Scientist: The target is a cupin domain protein from Bacillota, a family known for its small beta-barrel fold. The binder is a 68-residue minibinder. Here are the two sequences.
Target: MNELVKAGEVFRLEDLVPYGEGKIVNMDVVHNDKMKLMVMAFDEGTGLSEHAAPGEAIIFALDGEAMIGYEGKDHTIRAGENFHFAKGGLHSVKATKKFKMALLLTLE
Starting binder: QEKRYKVRIRKRKEEDGYYVDLEYTDSDGNNYFIEFPGVDLEDLPEEQELDLDEEEFIELMNYLFANR

Structure prediction before any mutation:
Amino acid sequence: MNELVKAGEVFRLEDLVPYGEGKIVNMDVVHNDKMKLMVMAFDEGTGLSEHAAPGEAIIFALDGEAMIGYEGKDHTIRAGENFHFAKGGLHSVKATKKFKMALLLTLE
Amino acid sequence: QEKRYKVRIRKRKEEDGYYVDLEYTDSDGNNYFIEFPGVDLEDLPEEQELDLDEEEFIELMNYLFANR
């Protein structure tokens, strides 16, 4: 568990990461052999190139709006919406506006 | 068919801790920049530039996001 996430306190995932000009800021919340939980802040126009998921993953949109590419199709995702990437699924993310998401990745 | 990725990885120490910067250009010429606050990769050099094929790039991405 990331030390910045204290037990017994209410927090917001999107507050863990700031937006950065021209970049993506990625922070781990949970990082172990079984799973990862990450939060990411994307400046408008940034993204992640198409690649294969190393495990089953769920994206939780926290703020803003992005285009998700998955298996050759595009999907708009907005705050409060989620998307499932199957293990091995080809995916990409492009922030059409400033965008924050959490990613839960299982490794087994 | 033969995708190449030009990648730069840099380690930084700031007042609030360690950072890793990943910058890369994909085979279509698109540029990407990801910052990892609070990450210290002791087994990597302070800065490196790589020209990777797709398999090598996927291994790097899996390492940085999942297996570090």
């Amino acid at each position: 568990m990331n030390e910045l996430v204290k037990a017994g306190e209410v927090f917001r995932l999107e507050d863990l990461v700031p937006y950065g000009e021209g970049k993506i800021v990625n922070m781990d919340v949970v990082h172990n052999d079984k799973m990862k939980l990450m939060v990411m802040a994307f400046d408008e126009g940034t993204g992640l190139s198409e690649h294969a998921a190393p495990g089953e993953a769920i994206i939780f949109a926290l703020d803003g709006e992005a285009m998700i590419g998955y298996e050759g199709k595009d999907h708009t995702i907005r705050a409060g919406e989620n998307f499932h990437f199957a293990k091995g699924g080809l995916h990409s993310v492009k922030a059409t506006k400033k965008f924050k998401m959490a990613l839960l990745l299982t490794l087994e | 068919q033969e995708k190449r990725y030009k990648v730069r990885i840099r380690k930084r120490k700031e007042e609030d801790g360690y950072y890793v910067d990943l910058e890369y250009t994909d085979s279509d010429g698109n540029n990407y920049f990801i910052e990892f606050p609070g990450v210290d990769l002791e087994d990597l050099p302070e800065e490196q530039e790589l020209d990777l094929d797709e398999e090598e790039f996927i291994e790097l991405m899996n390492y940085l996001f999942a297996n570090r």
Which part of the target does the binder cover?

Colleague: It covers a patch made of strands and loops. The target's I24 to D28 form an exposed stretch of strand, with K23 just before it. M38, M40 and L48 offer a greasy surface, and S49 to P54 form a loop. The binder's third strand, around F33 to P37, runs along the target's I24 to N26, while its Y24 and Y32 reach S49. Its helix brings F65 to the target's N26 and M40, and R68, at the tail, pairs with D28. All of this is computed, not measured: each effect we discuss comes from a structure prediction model's judgement of the interface.

Scientist: Start with F33Q. In the starting design, the binder's F33 sits against the target's K23, and its backbone bonds with that of I24. What does glutamine do there?

Colleague: It ranks worse, so the working design stays as it is. The model can't place Q33 with confidence, so the old contacts can't be counted on. A likely reason is that glutamine has no aromatic ring to lay against the lysine's long side chain.

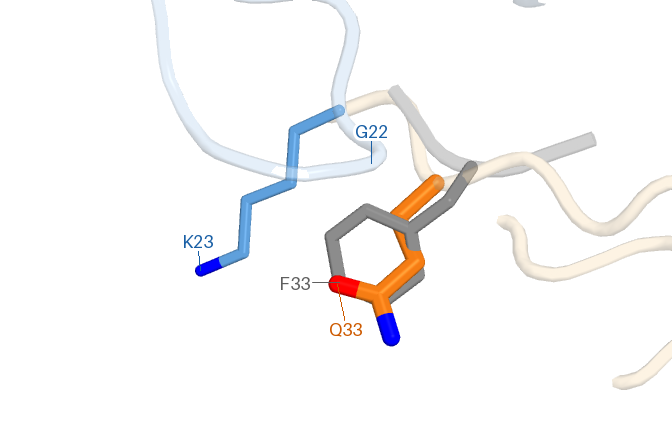
Close-up of F33Q near the target's G22 and K23, with the old side chain in gray, the new one in orange and the target's residues in blue. Each close-up shows one of several predicted models, with close polar atoms joined by dashes; the discussion ignores those that don't recur across predictions.

Scientist: And F33K, at the same position?

Colleague: The modelled interaction gets weaker here too, and the substitution is dropped. K33 has no reliable placement either. Lysine also lacks the ring, and it probably adds a second problem: its positive charge would sit near the target's K23, which is positive as well.

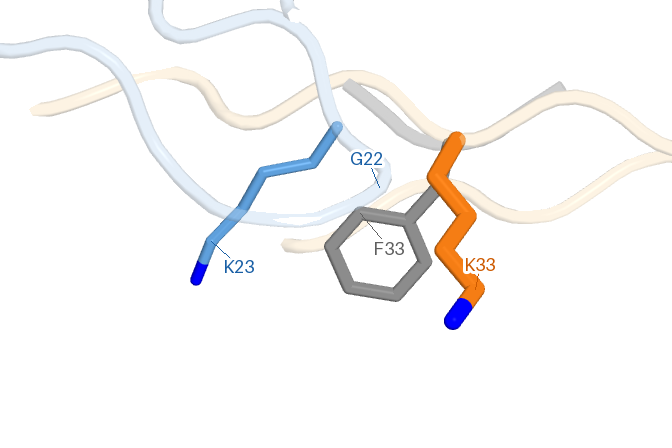
F33K, laid onto the earlier design's pose, beside the target's G22 and K23.

Scientist: Next is P37V, further along the same strand. The binder's P37 touches the target's V25 and M27. What changes with valine?

Colleague: Computed binding goes up by a large margin, and P37V joins the working design. V37 keeps the contact with M27, gives up the one with V25, and gains a backbone-to-backbone hydrogen bond with the target's N26. Proline lacks the backbone N–H that other residues have, which probably limits how well it can pair with a neighboring strand. Elsewhere, R68 now touches the target's H31, while F65 lets go of N26.

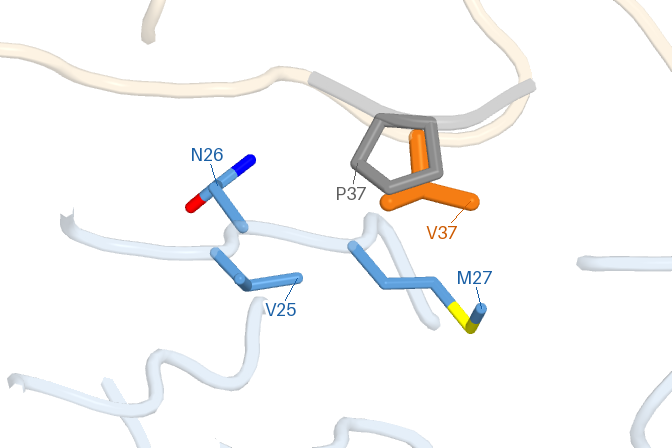
P37V beside the target's V25, N26 and M27.

Scientist: The binder's I34 presses against the target's I24 and L48. How does I34S fare?

Colleague: It ranks worse, and isoleucine stays. S34 makes only fleeting contact with I24, N26 and L48. Serine is small and polar, so it probably fills this greasy spot poorly. Y24 also loses its hydrogen bond to the side chain of the target's S49. Two new contacts, from E35's backbone to N26 and from M61 to H51, don't make up for that in the ranking.

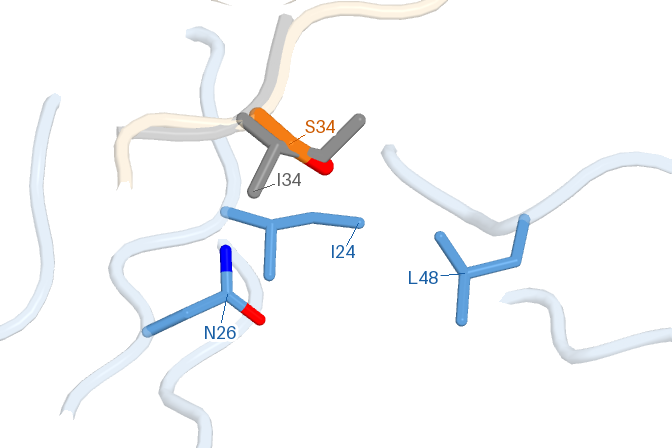
I34S beside the target's I24, N26 and L48.

Scientist: Then a pair, E15D+V37P. E15 is in a binder loop with no steady contact to the target, and the second substitution puts proline back at 37. What happens?

Colleague: The modelled interaction gets much weaker, and neither substitution is kept. P37 touches V25 and M27 again, but the backbone bond to the target's N26 is gone. The two arrive together, so the drop can't be pinned on one of them. Still, D15 touches the target no more than E15 did, and the result mirrors the gain from P37V, so proline is the likelier cause.

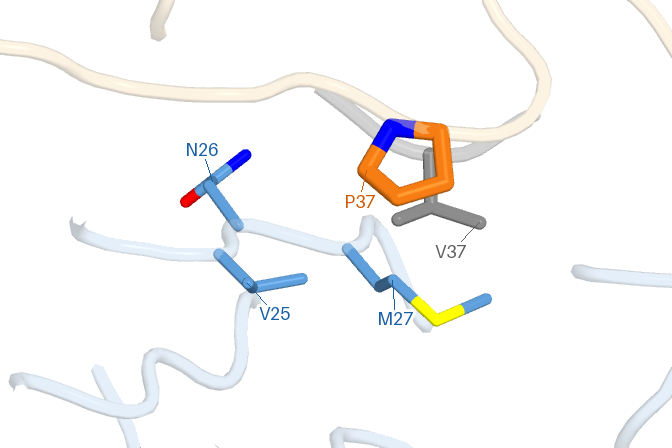
V37P beside the target's V25, N26 and M27.

Scientist: What about N67G, near the end of the helix? The binder's N67 only grazes the target's L107.

Colleague: Computed binding hardly moves, so the substitution isn't carried forward. Glycine has no side chain and loses even that light touch, which suggests the asparagine was contributing little.

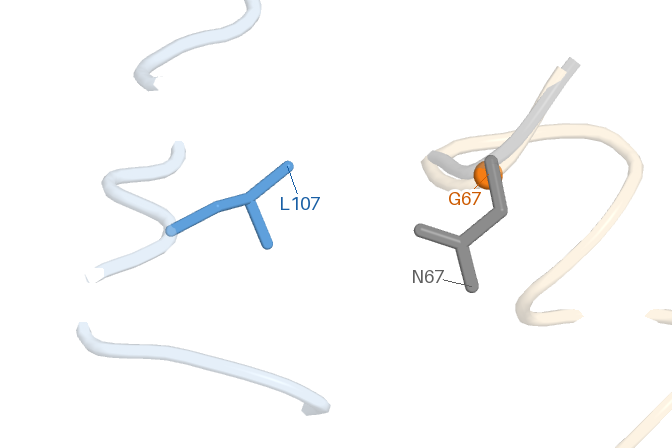
N67G near the target's L107.

Scientist: F65 is on the helix too, and in the working design it rests on the target's M40. What does F65S do?

Colleague: It ranks far worse, and phenylalanine stays. S65 has only slight contact with the target's D28, H31 and K36. The neighbors suffer as well: A66 loses its backbone hydrogen bond to K36, and R68 no longer touches H31. Replacing a large aromatic side chain with a small polar one probably leaves the methionine surface uncovered.

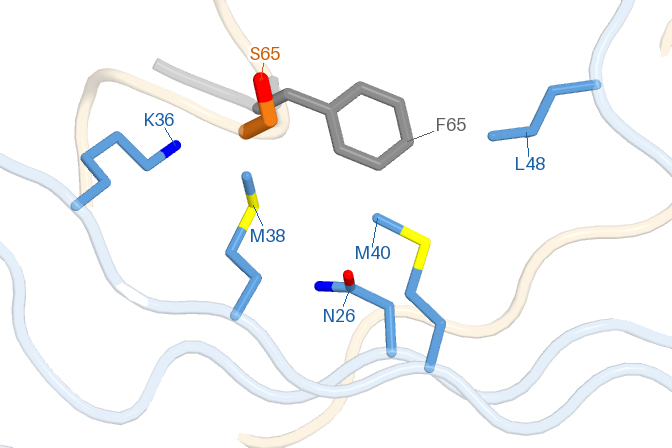
F65S among the target's N26, K36, M38, M40 and L48.

Scientist: Another pair, Y32M+R68Y. The binder's Y32 lies against the target's G47, L48 and S49, while R68 has a salt bridge to D28 plus a backbone hydrogen bond and contact with H31. How does the pair do?

Colleague: Computed binding falls sharply, and the pair is dropped. M32 only skims I24 and G47. Y68 still touches D28 and H31 and keeps the backbone bond to H31, but tyrosine carries no positive charge, so the salt bridge goes. Y24 also loses all its contacts with S49, while F65 regains N26. The predictions don't show how much each substitution costs.

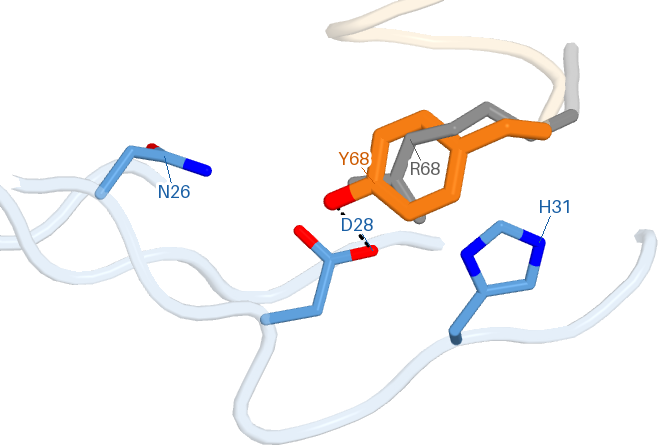
R68Y beside the target's N26, D28 and H31.

Scientist: The binder's E35 has a salt bridge to the target's K23 and backbone bonds with I24 and N26. E35D keeps the charge on a shorter side chain. Does it hold?

Colleague: No, it ranks worse, and glutamate stays. The contacts don't explain why: D35 shows the same salt bridge, the same touch on K23 and the same backbone bonds. The shorter reach may make for a less comfortable fit, but that is only a guess.

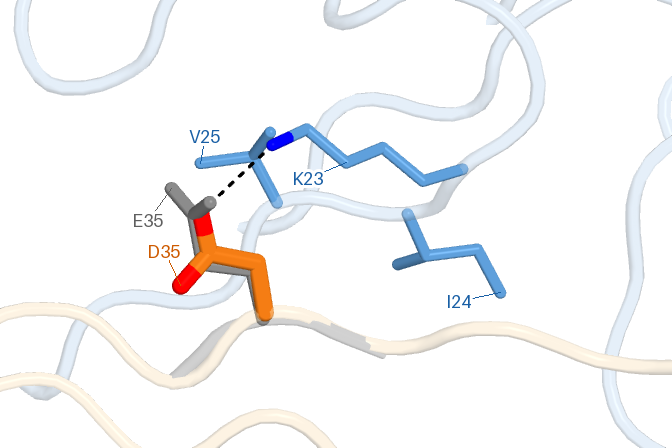
E35D beside the target's K23, I24 and V25.

Scientist: Now E35G+F36I, two neighbors at once. The binder's F36 sits against the target's N26. What is the result?

Colleague: The modelled interaction gets far weaker, and the working design is unchanged. Neither new residue can be placed with confidence. Glycine certainly can't form a salt bridge to K23, and that may be part of the loss, but the share belonging to F36I is unknown.

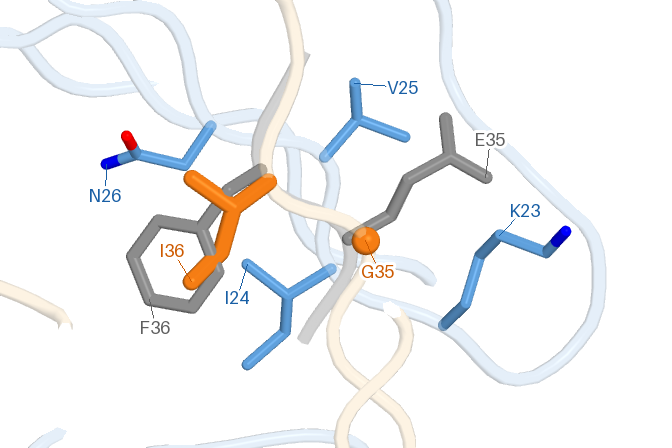
E35G and F36I beside the target's K23, I24, V25 and N26.

Scientist: E49T is on the binder's fourth strand, where E49 has no steady contact with the target. Does it matter?

Colleague: It makes next to no difference to the ranking, so it isn't adopted. T49 doesn't reach the target either, which fits a flat result.

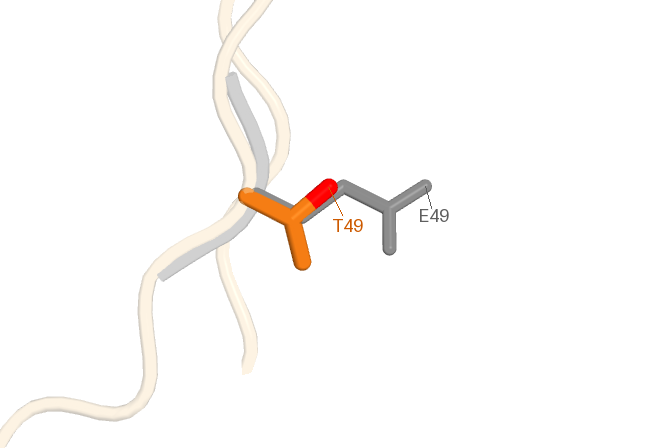
E49T, with no target residue close enough to be drawn.

Scientist: Back to the tail with R68K. Lysine is also positive, so can it stand in for arginine?

Colleague: Not fully: computed binding goes down, and arginine stays. K68 keeps the backbone hydrogen bond to the target's H31 but loses both the salt bridge to D28 and the contact with H31's side of the site. Positive charge alone seems not to be enough, perhaps because arginine's larger charged group holds on to the aspartate better.

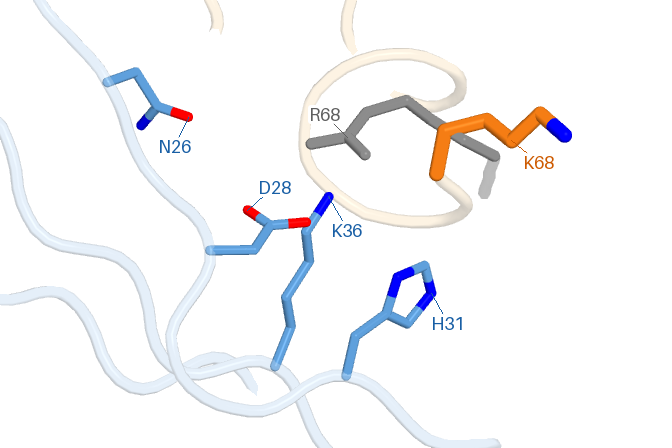
R68K beside the target's N26, D28, H31 and K36.

Scientist: E49T comes up again, now as E49T+E54Q. The binder's E54 is at the start of the helix and has no steady contact. What does the pair do?

Colleague: It ranks better, and both substitutions join the working design. The side chain of Q54 forms a hydrogen bond to the backbone of the target's E50. K3 gains a salt bridge with E50, F57 meets S49, and Y32 trades its looser contact with S49 for a hydrogen bond. Since E49T alone changed almost nothing, E54Q probably brings most of the gain, though the two may help each other. Removing a negative charge close to the target's E50 is a plausible reason.

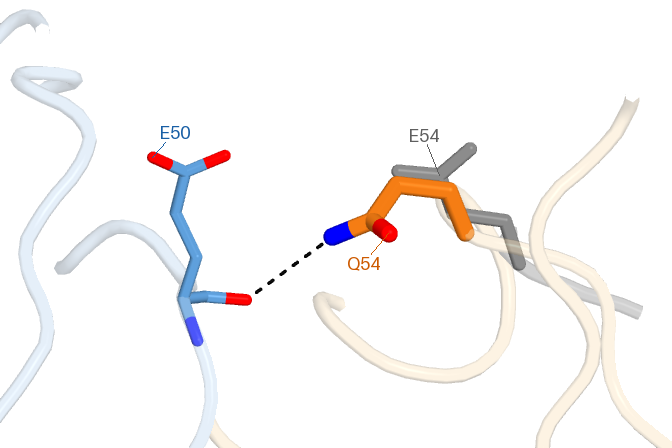
E54Q beside the target's E50.

Scientist: In this new working design, the binder's Y24 hydrogen-bonds to both the backbone and the side chain of the target's S49, and rests against it. What does Y24M do?

Colleague: It ranks far worse and goes no further. M24 just brushes S49. Methionine is bulky enough but has no hydroxyl, so it can't replace those hydrogen bonds. The newer contacts of K3 and Q54 with E50, and of F57 with S49, vanish too, although Y32 picks up L48 and S49.

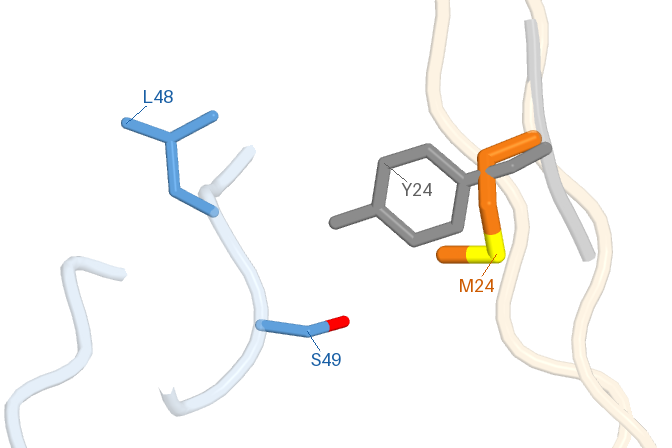
Y24M beside the target's L48 and S49.

Scientist: Y24S keeps a hydroxyl but is much smaller. Is that any better?

Colleague: It still makes the modelled interaction weaker, though the drop is less severe than with methionine, and tyrosine stays. S24 has no steady contact with the target, probably because it is too short to reach S49. K3 loses E50, and Y32 loses G47 and its bond to S49, while V37 and F65 both gain N26. The contacts don't settle why serine costs less than methionine.

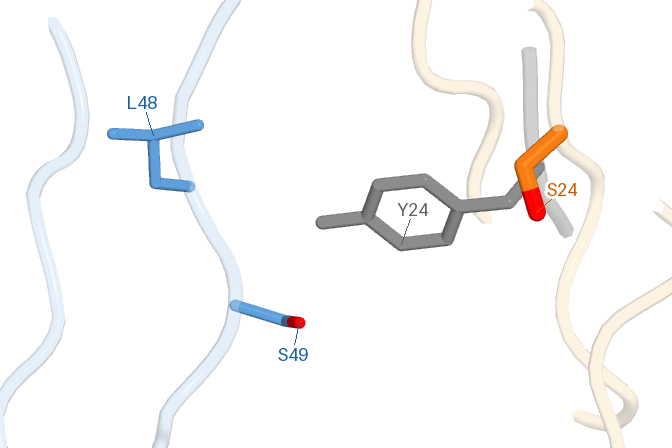
Y24S beside the target's L48 and S49.

Scientist: The binder's I58, on the helix, touches the target's H51. What about I58W?

Colleague: The ranking stays about level, so isoleucine is kept. W58 contacts H51, A52 and L90 and hydrogen-bonds to the backbone of E50. Meanwhile K3 and Q54 both lose their bonds to E50, and F65 loses M38. The larger side chain seems to gain contacts at its neighbors' expense.

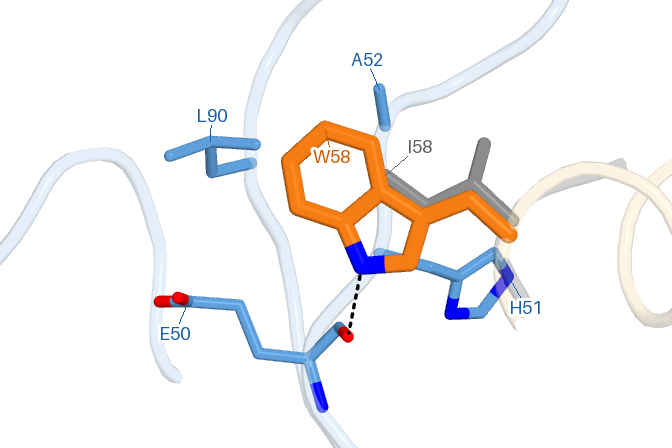
I58W beside the target's E50, H51, A52 and L90.

Scientist: Position 33 again, this time with F33Y. Does a different aromatic residue work there?

Colleague: It matches the working design without improving on it, so F33 stays. Y33 keeps the contact with the target's K23 and the backbone bonding with I24. The ring is preserved, which may be what counts here. The only listed loss is F65's contact with L48.

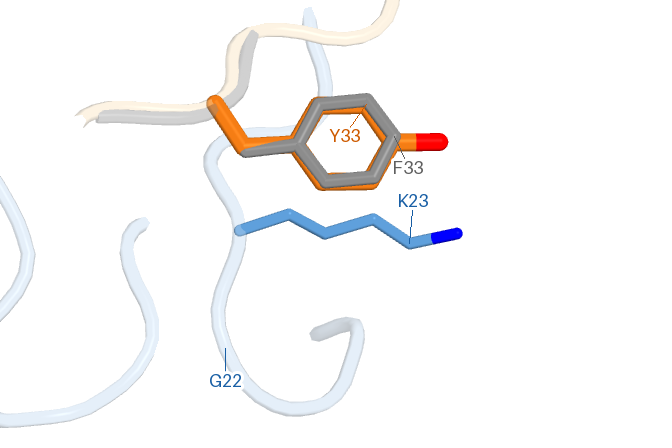
F33Y beside the target's G22 and K23.

Scientist: And F36M+V39T? The binder's F36 sits against the target's N26, and V39 comes only lightly near D28.

Colleague: Computed binding drops, and neither substitution is kept. M36 has little more than a glancing contact with N26, and T39 has no steady one. F65 shifts from L48 to N26. Losing the aromatic ring at 36 may matter, but the pair can't be separated.

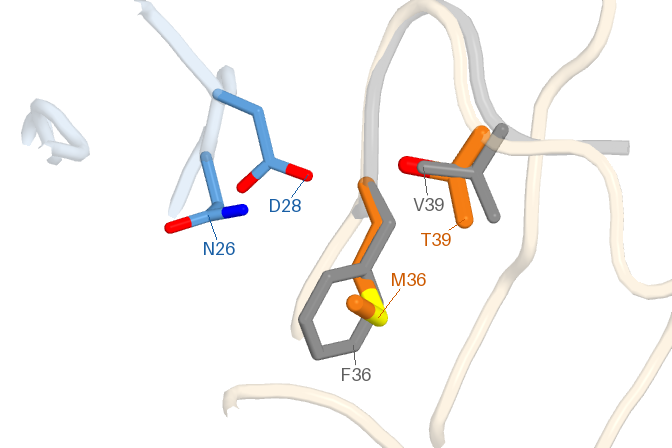
F36M and V39T beside the target's N26 and D28.

Scientist: So which design comes out on top overall?

Colleague: The one carrying P37V+E49T+E54Q. It ranks far better than the starting design, and its predicted interface is a confident one.
Final binder: QEKRYKVRIRKRKEEDGYYVDLEYTDSDGNNYFIEFVGVDLEDLPEEQTLDLDQEEFIELMNYLFANR

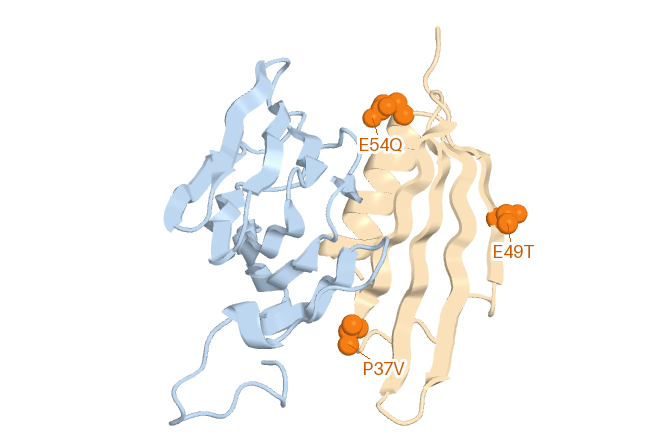
The whole final complex, with the target in pale blue, the binder in pale orange, and the side chains that differ from the start as orange spheres.

Scientist: What does this target want from a binder?

Colleague: The predictions favor a strand that pairs cleanly with the target's I24 to N26. That means valine rather than proline at 37, an aromatic residue at 33 beside K23, and a greasy one at 34 facing I24 and L48. They favor glutamate at 35, since even aspartate ranks worse. Phenylalanine looks preferable at 36, but both alternatives there were tried alongside another substitution, so that lesson is tentative.

Around the strand, they favor tyrosine at 24 for S49, a large greasy side chain at 65 for the methionines, and arginine at 68 for D28. Glutamine at 54 appears to suit the backbone of E50, though it was only tested together with E49T. Positions 49, 58 and 67 tolerated the single changes tried. What to avoid is proline in the pairing strand, small polar residues at 24, 34 or 65, and a positive charge at 33 beside K23. Whether any of these designs really binds remains unknown.